Mutating a minibinder against a Ferrimonas acetyltransferase

The target was an acetyltransferase (GNAT) domain-containing protein from Ferrimonas.

Target sequence: MSMSRPPVECEWLKAPQAPLASAFYRSQGSKEKVRGDEQVAVARLDGQIIAALRISPRDGHWLLRAMLVSPELRRQGIATELLRFALAQRAEPLWCFALAALAPWYQQRGFEPVSAAPAAIEGPYRAYAQRQPLTLMCWQPAHVRL

Starting binder: MSDEERVRLVAKLLEEAVKRAGGKILDKEEYPKDDDYYMVAVEIEYSLPGLGRFFAVIYRDASLMIVPLR

Co-folded model of the target and the binder:
């Protein structure tokens, strides 16, 4: 690779460490509360968390939430790297309520707009979409065959 | 002394230390033991003059983790 990227390190936080992501969200003015049943991925720069995302269970389905990168570090591919990390070993579909303006960004990274979803996903989607322009999207693992 | 009593003591001591240092408690959350976040008993956000904001986590075994907020 001839291109240089920030030396970030992506990882899944173990349950006792999940509040570190809550600390990151708080540092950015967000009151996001990380739950014990969520999967939390972070990116670190020089040991400090500078990006996070959450994957929340919804009645047997999984919802990507709260993707956030420190404002001063945006537009350097960190969100893409963190998302790729979170998807790399994933064997199950991942749903997302993408801001409509960001739907093309997610689509270029393997998510597709969908018109239907399980009730546990579609219900919350309709509620959130009343307050902001969202696109319901889903990422599918590549070779899902029976 | 029960772990619940130890948690309350640790939280109380932290809040008093923050106050004595001229700081402020900015937010405090307590979690019931039946919450899906049950390993964590108390979260406290606080500030110290000249040092900024901090986030403290008190686990149900009364252990304490503190990190600075940027």
């Amino acid at each position: 690779m001839s291109m240089s990227r920030p030396p970030v390190e992506c990882e899944w936080l173990k349950a006792p460490q999940a509040p570190l992501a809550s600390a990151f969200y708080r540092s950015q003015g967000s009151k996001e509360k990380v739950r014990g049943d969520e999967q939390v991925a972070v990116a670190r720069l020089d040991g400090q968390i500078i990006a996070a995302l959450r994957i929340s269970p919804r009645d047997g389905h999984w919802l990507l939430r709260a993707m956030l990168v420190s404002p001063e570090l945006r537009r350097q591919g960190i969100a893409t790297e963190l998302l790729r990390f979170a998807l790399a070993q994933r064997a199950e579909p991942l749903w997302c309520f993408a801001l409509a303006a960001l739907a093309p960004w997610y689509q270029q990274r393997g998510f597709e707009p969908v018109s239907a979803a399980p009730a546990a996903i579609e219900g919350p989607y309709r509620a959130y979409a009343q307050r902001q322009p969202l696109t319901l999207m889903c990422w599918q693992p590549a070779h899902v065959r029976l | 002394m029960s772990d619940e009593e130890r948690v309350r003591l640790v939280a109380k001591l932290l809040e008093e230390a923050v106050k004595r240092a001229g700081g402020k408690i900015l937010d405090k959350e307590e979690y019931p033991k039946d919450d899906d976040y049950y390993m964590v008993a108390v979260e406290i956000e606080y500030s110290l003059p000249g040092l900024g904001r901090f986030f403290a986590v008190i686990y149900r075994d009364a252990s304490l983790m503190i990190v600075p907020l940027r």

All structures and binding outcomes here come from computational prediction, and none was measured.

1. Predicted affinity after Glu29Ile+Tyr38Glu stood far above that of the starting binder. On the first strand, Glu29 had only grazed target Lys33, whereas Ile29 lay against it, plausibly using the hydrocarbon part of the lysine. Loop position 38 had no stable contact before or after, and binder Asp27 gained a salt bridge to target Lys31. Neither mutation could be credited alone, and both were carried forward in the working design.

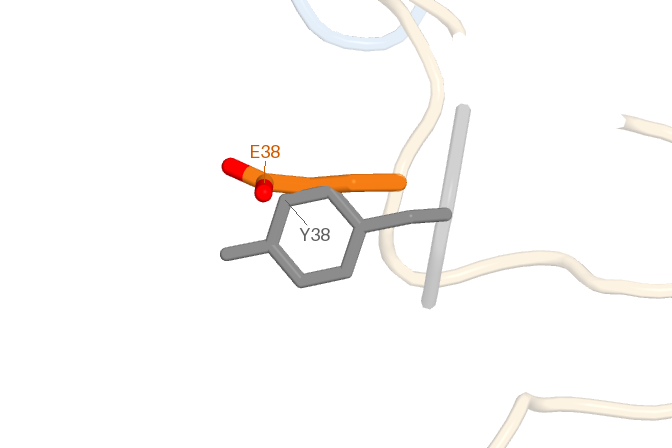
Tyr38Glu, with no target residue near enough to draw; close-ups show old side chains in gray, new ones in orange and target residues in blue. Dashes in these pictures mark polar contacts in a single prediction; only those that persist from model to model count as bonds in the text.

2. Asp3Asn yielded a binder predicted to be about equivalent to the working design. Neither side chain at this first-helix position engaged the target, so the lost charge probably mattered little. Asp3 was kept.

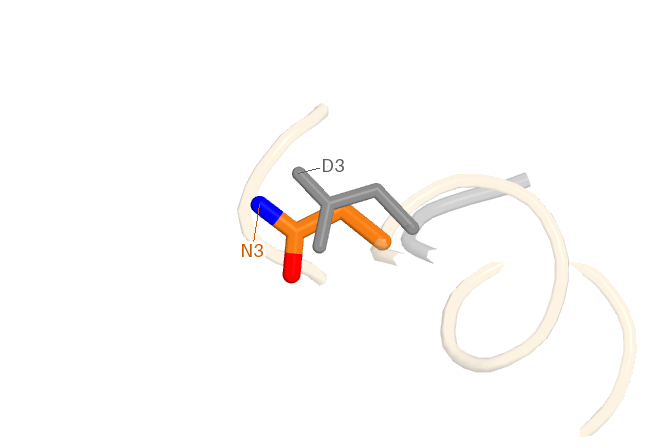
Asp3Asn, with no target residue close enough to show.

3. The Asp27Glu+Tyr31Thr variant seemed, in the model, to bind far less strongly than the working design. Glu27 preserved the salt bridges to target Arg26 and Lys31. Further along the strand, Tyr31 had rested on target Arg35, while Thr31 instead hydrogen-bonded to target Lys33, which also paired with binder Glu43. The new polar contacts may have been poor compensation for the ring, though either mutation could have been responsible.

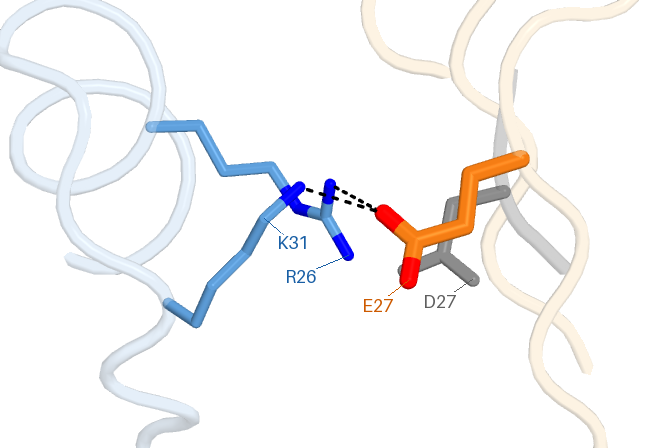
Asp27Glu beside target Arg26 and Lys31.

4. Computed affinity after Asp27Trp+Asp35Glu fell far below that of the working design, and the binder could not be placed reliably. Tryptophan could not replace the salt bridges from Asp27 to target Arg26 and Lys31, which seemed the likelier problem. However, loop residue Asp35 had paired with target Arg35, and lengthening it may also have hurt.

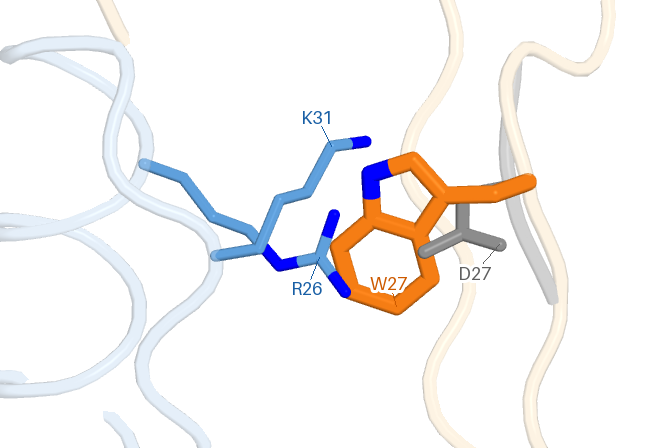
Asp27Trp overlaid on the earlier pose, with target Arg26 and Lys31.

5. Tyr31Asp gave a much looser predicted binder than the working design, with no trustworthy binding mode. An acid near target Arg35 might look attractive, but it replaced a ring that had lain against that arginine. Together with design 3, this suggested that the position needed a broad surface that short polar side chains lacked.

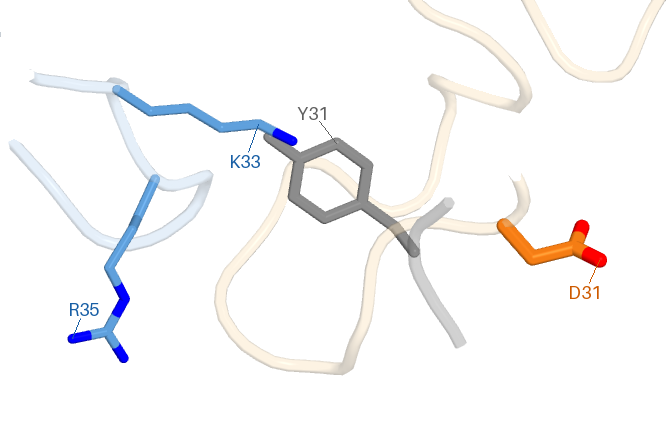
Tyr31Asp near target Lys33 and Arg35.

6. The Arg53Ala variant was predicted to bind far more weakly than the working design. Arg53, on the third strand, had only brushed target Arg26 and Ser27. Alanine made no lasting contact, and the bridge from binder Asp27 to target Lys31 disappeared. The penalty was large for such slight contact, so the arginine may have acted indirectly.

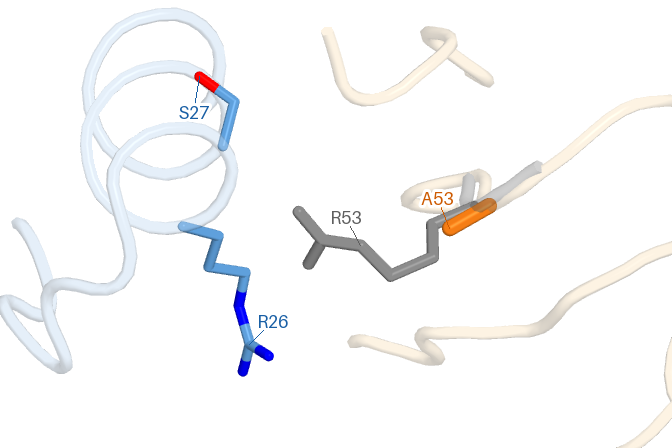
Arg53Ala near target Arg26 and Ser27.

7. Expected affinity after Ile29Ala+Glu43Asp stood below that of the working design. Ala29 scarcely reached target Lys33, against which the isoleucine had packed. On the second strand, position 43 traded glancing contacts with target Pro19 and Ser22 for equally faint ones with Arg26 and Lys33. Binder Met65 gained contact with target Pro19, and Val67 with Leu20 and Ala23, but these evidently did not make up for the two shortened side chains.

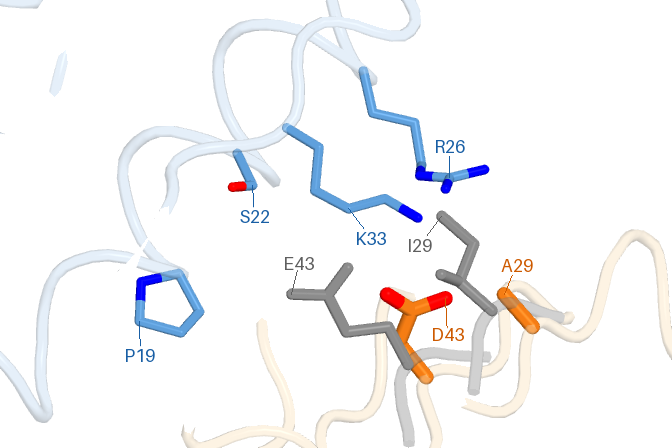
Ile29Ala and Glu43Asp with target Pro19, Ser22, Arg26 and Lys33.

8. Phe55Tyr+Asp61Asn produced a looser binder than the working design in the prediction. Phe55, on the third strand, had sat on Ser22, Ala23 and Arg26 of a target helix. Tyrosine kept these and added target Pro19, as did binder Met65, while loop position 61 stayed out of contact. The extra packing did not explain the decline; burying the hydroxyl was one possible cost.

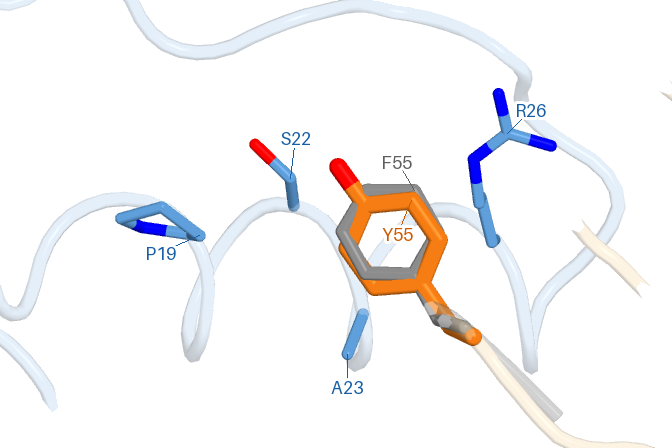
Phe55Tyr against target Pro19, Ser22, Ala23 and Arg26.

9. The Arg53Ser variant appeared to bind much less strongly than the working design when modelled. Like alanine, serine lost the light touch on target Arg26 and Ser27, although binder Val67 now met target Ala23. Both replacements pointed to a need for arginine's length or charge, but the contacts did not reveal why.

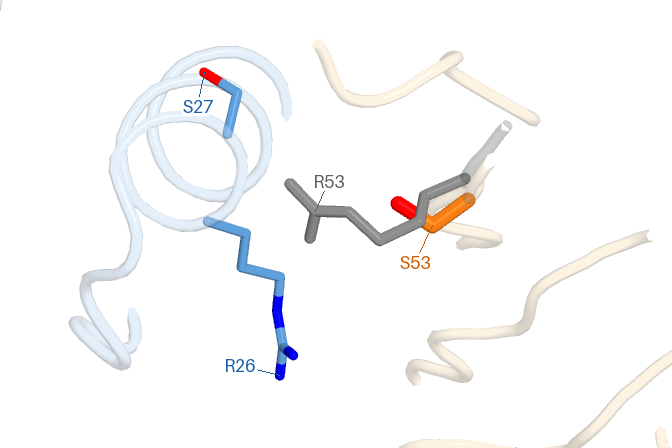
Arg53Ser near target Arg26 and Ser27.

10. Predicted affinity after Phe55Ile+Leu69Met dropped far below that of the working design, and no dependable pose emerged. Phe55 and Leu69, in the terminal loop, had both covered target Ala23 and Arg26. The replacements were still hydrophobic, which suggested that shape mattered on this patch, though their effects could not be separated.

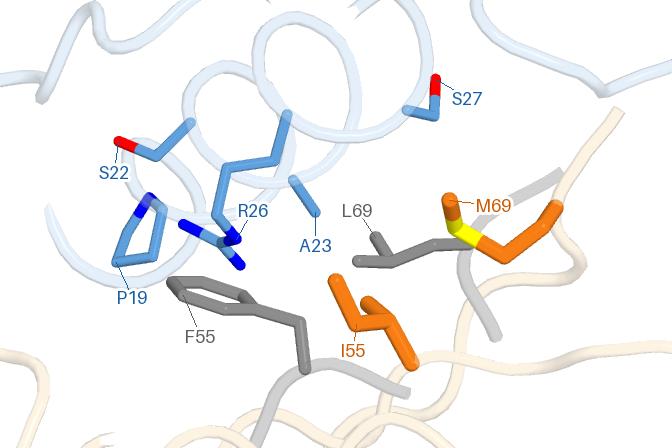
Phe55Ile and Leu69Met with target Pro19, Ser22, Ala23, Arg26 and Ser27.

11. Leu69Trp, applied to the working design, yielded a far looser computed binder whose position on the target was uncertain. Leucine had fitted against target Ala23 and Arg26, and the large, rigid indole probably could not be accommodated so close to the helix.

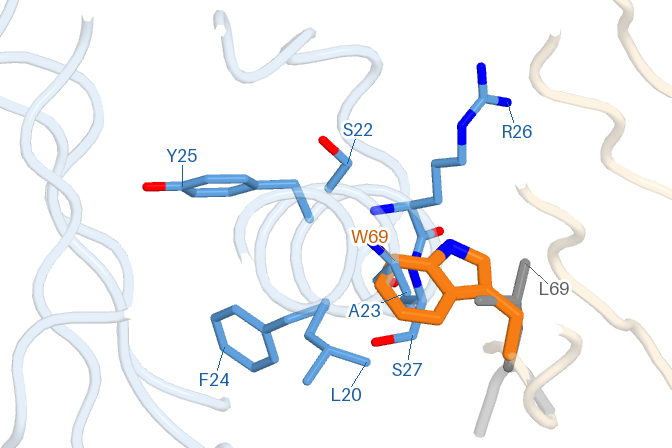
Leu69Trp superposed on the earlier pose, with target Leu20 and Ser22 through Ser27.

12. The Leu69Tyr variant was expected to bind far less strongly than the working design, and it too lacked a credible pose. A smaller, more polar aromatic thus did not stand in for leucine on target Ala23 and Arg26 either. With designs 10 and 11, this suggested a preference for leucine's compact, branched shape.

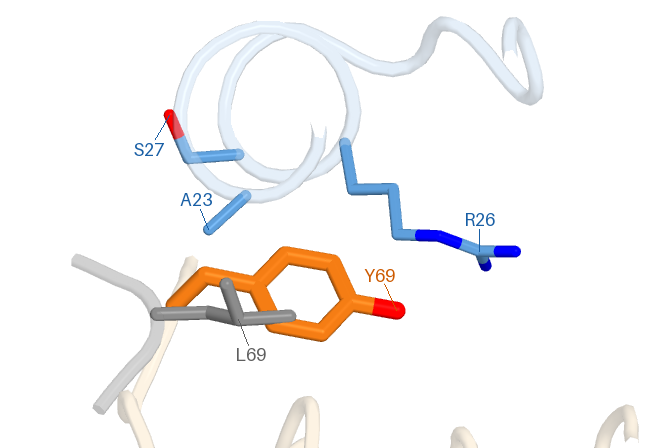
Leu69Tyr near target Ala23, Arg26 and Ser27.

13. Modelled affinity after Asp27Leu+Glu45Leu stood below that of the working design. Both acids, on the first and second strands, had formed salt bridges with target Arg26, and Asp27 also with Lys31. Without them the binder docked differently, with Leu27 on target Asp59 and Leu45 on target Ala119. The acids therefore probably helped specify where it sat.

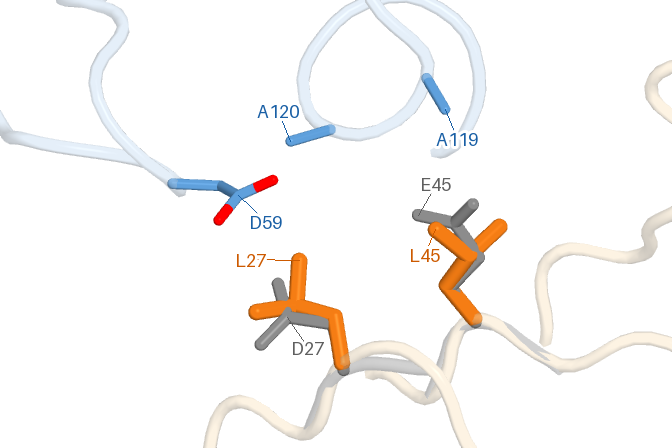
Asp27Leu and Glu45Leu with the old binder laid onto the new pose, beside target Asp59, Ala119 and Ala120.

14. Glu43Leu made a far looser predicted binder than the working design, with no convincing placement on the target. Glu43 had only skimmed target Pro19 and Ser22, so its direct contacts did not account for this. Its charge may have suited the basic target residues nearby, although the shorter aspartate in design 7 had also been part of a decline.

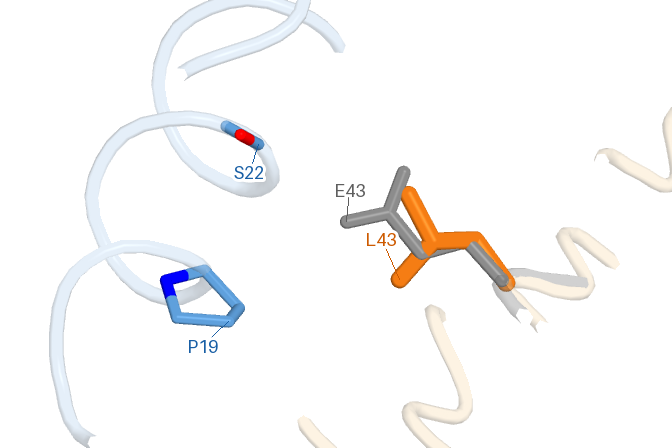
Glu43Leu near target Pro19 and Ser22.

15. The Asp34Lys variant was predicted to bind more strongly than the working design. Neither residue at this loop position held a contact with the target, so the gain had no direct explanation. Lysine may have eased repulsion within a run of binder aspartates and steadied the loop. This became the new working design.

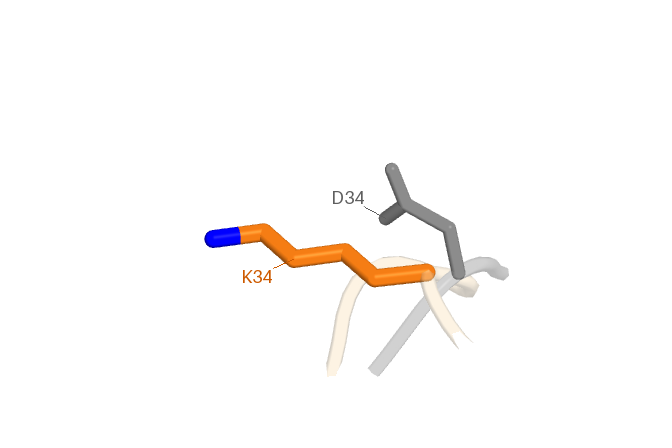
Asp34Lys, with no target residue within drawing range.

16. Computed affinity after Tyr37Asp+Glu38Asp stood below that of the new working design. There, binder Tyr37 had lain over target Gly36 and Asp37, while Glu38 formed a salt bridge with target Arg35 and a hydrogen bond to the Gly36 backbone. Aspartate at binder position 37 faced the like charge of target Asp37, and Asp38 lost both interactions, presumably for want of reach. Binder Ile29 and Tyr31 also lost their packing, Tyr59 shifted from target Pro16 to Pro19, and Met65 picked up Pro19, suggesting a wider disturbance.

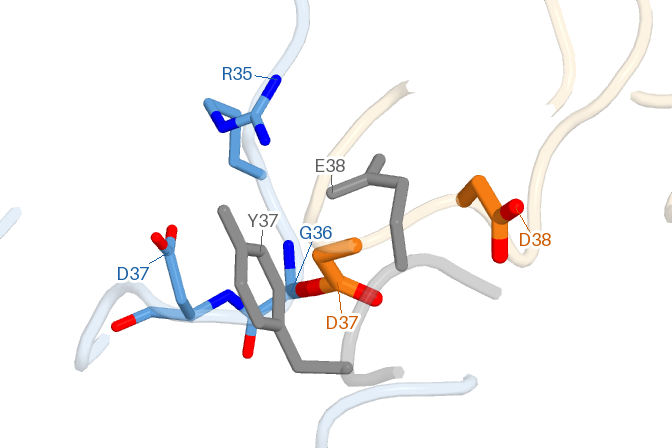
Tyr37Asp and Glu38Asp with target Arg35, Gly36 and Asp37.

17. Tyr59Trp resulted in a much looser modelled binder than the working design, with no reliable docking. Tyr59, on the third strand, had leaned on target Pro16 and hydrogen-bonded to its backbone. Tryptophan remained aromatic, but it was bulkier and probably could not put a hydrogen-bond donor in the same place.

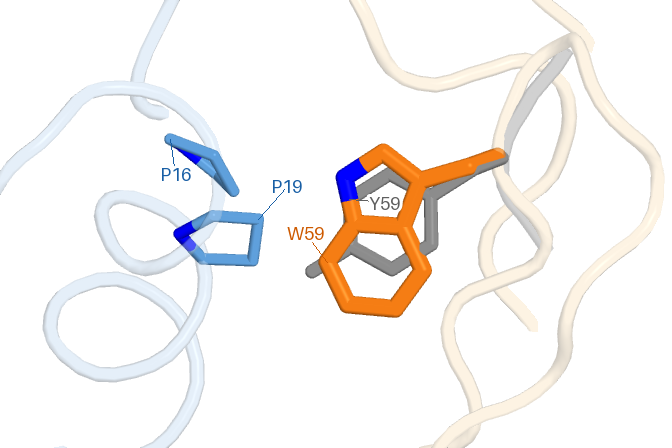
Tyr59Trp overlaid on the earlier pose, with target Pro16 and Pro19.

18. The Glu45Asp+Tyr59Gln variant seemed, by prediction, to bind far less strongly than the working design, and its pose was unresolved. Glu45 had bridged to target Arg26 and Lys31, which a shorter acid might not reach. Glutamine could donate a hydrogen bond but offered no ring to lay on target Pro16. Either loss could have contributed.

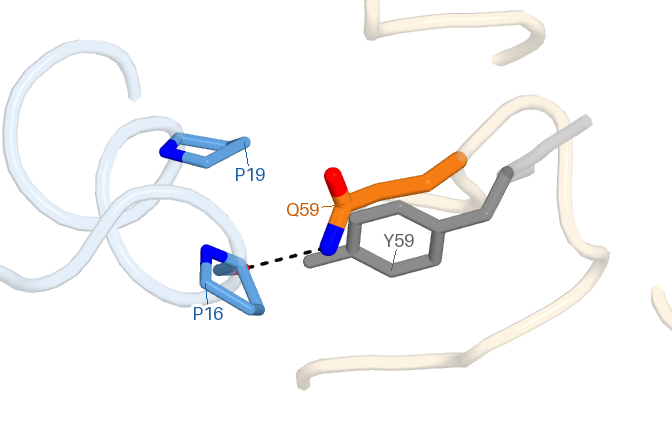
Tyr59Gln near target Pro16 and Pro19.

The best binder overall was design 15, carrying Glu29Ile+Asp34Lys+Tyr38Glu. It had a confidently modelled interface and was predicted to bind far better than the starting binder.

Final binder: MSDEERVRLVAKLLEEAVKRAGGKILDKIEYPKKDDYEMVAVEIEYSLPGLGRFFAVIYRDASLMIVPLR

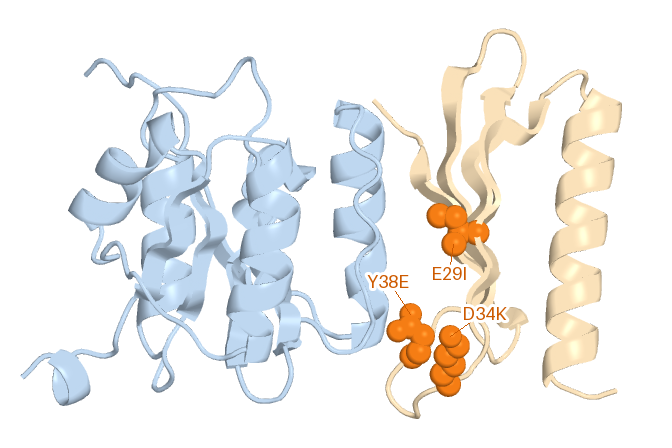
The final complex, with the target in pale blue, the binder in pale orange and side chains that differ from the start as orange spheres.

The predictions favored a close-fitting, largely hydrophobic face against the target's helical surface: binder Phe55 and Leu69 on Ala23 and Arg26, and Tyr59 on Pro16, where it supplied both a ring and a hydrogen bond. Binder Met39, Val57 and Met65 completed this face but were never varied. Around it, they favored acids at binder positions 27 and 45 for target Arg26 and Lys31, and glutamate at 38 for target Arg35. The target loop also appeared to want packing, with binder Ile29 on Lys33, Tyr31 on Arg35, and Tyr37 on Gly36 and Asp37, although several of these preferences rested on paired mutations. Binder Arg53, Glu43 and Lys34 were favored despite little or no direct contact. The changes to avoid, by these predictions, were larger rings at 59 or 69, short polar residues at 31, small residues at 53, hydrophobic replacements for the interface acids, and an acid facing target Asp37.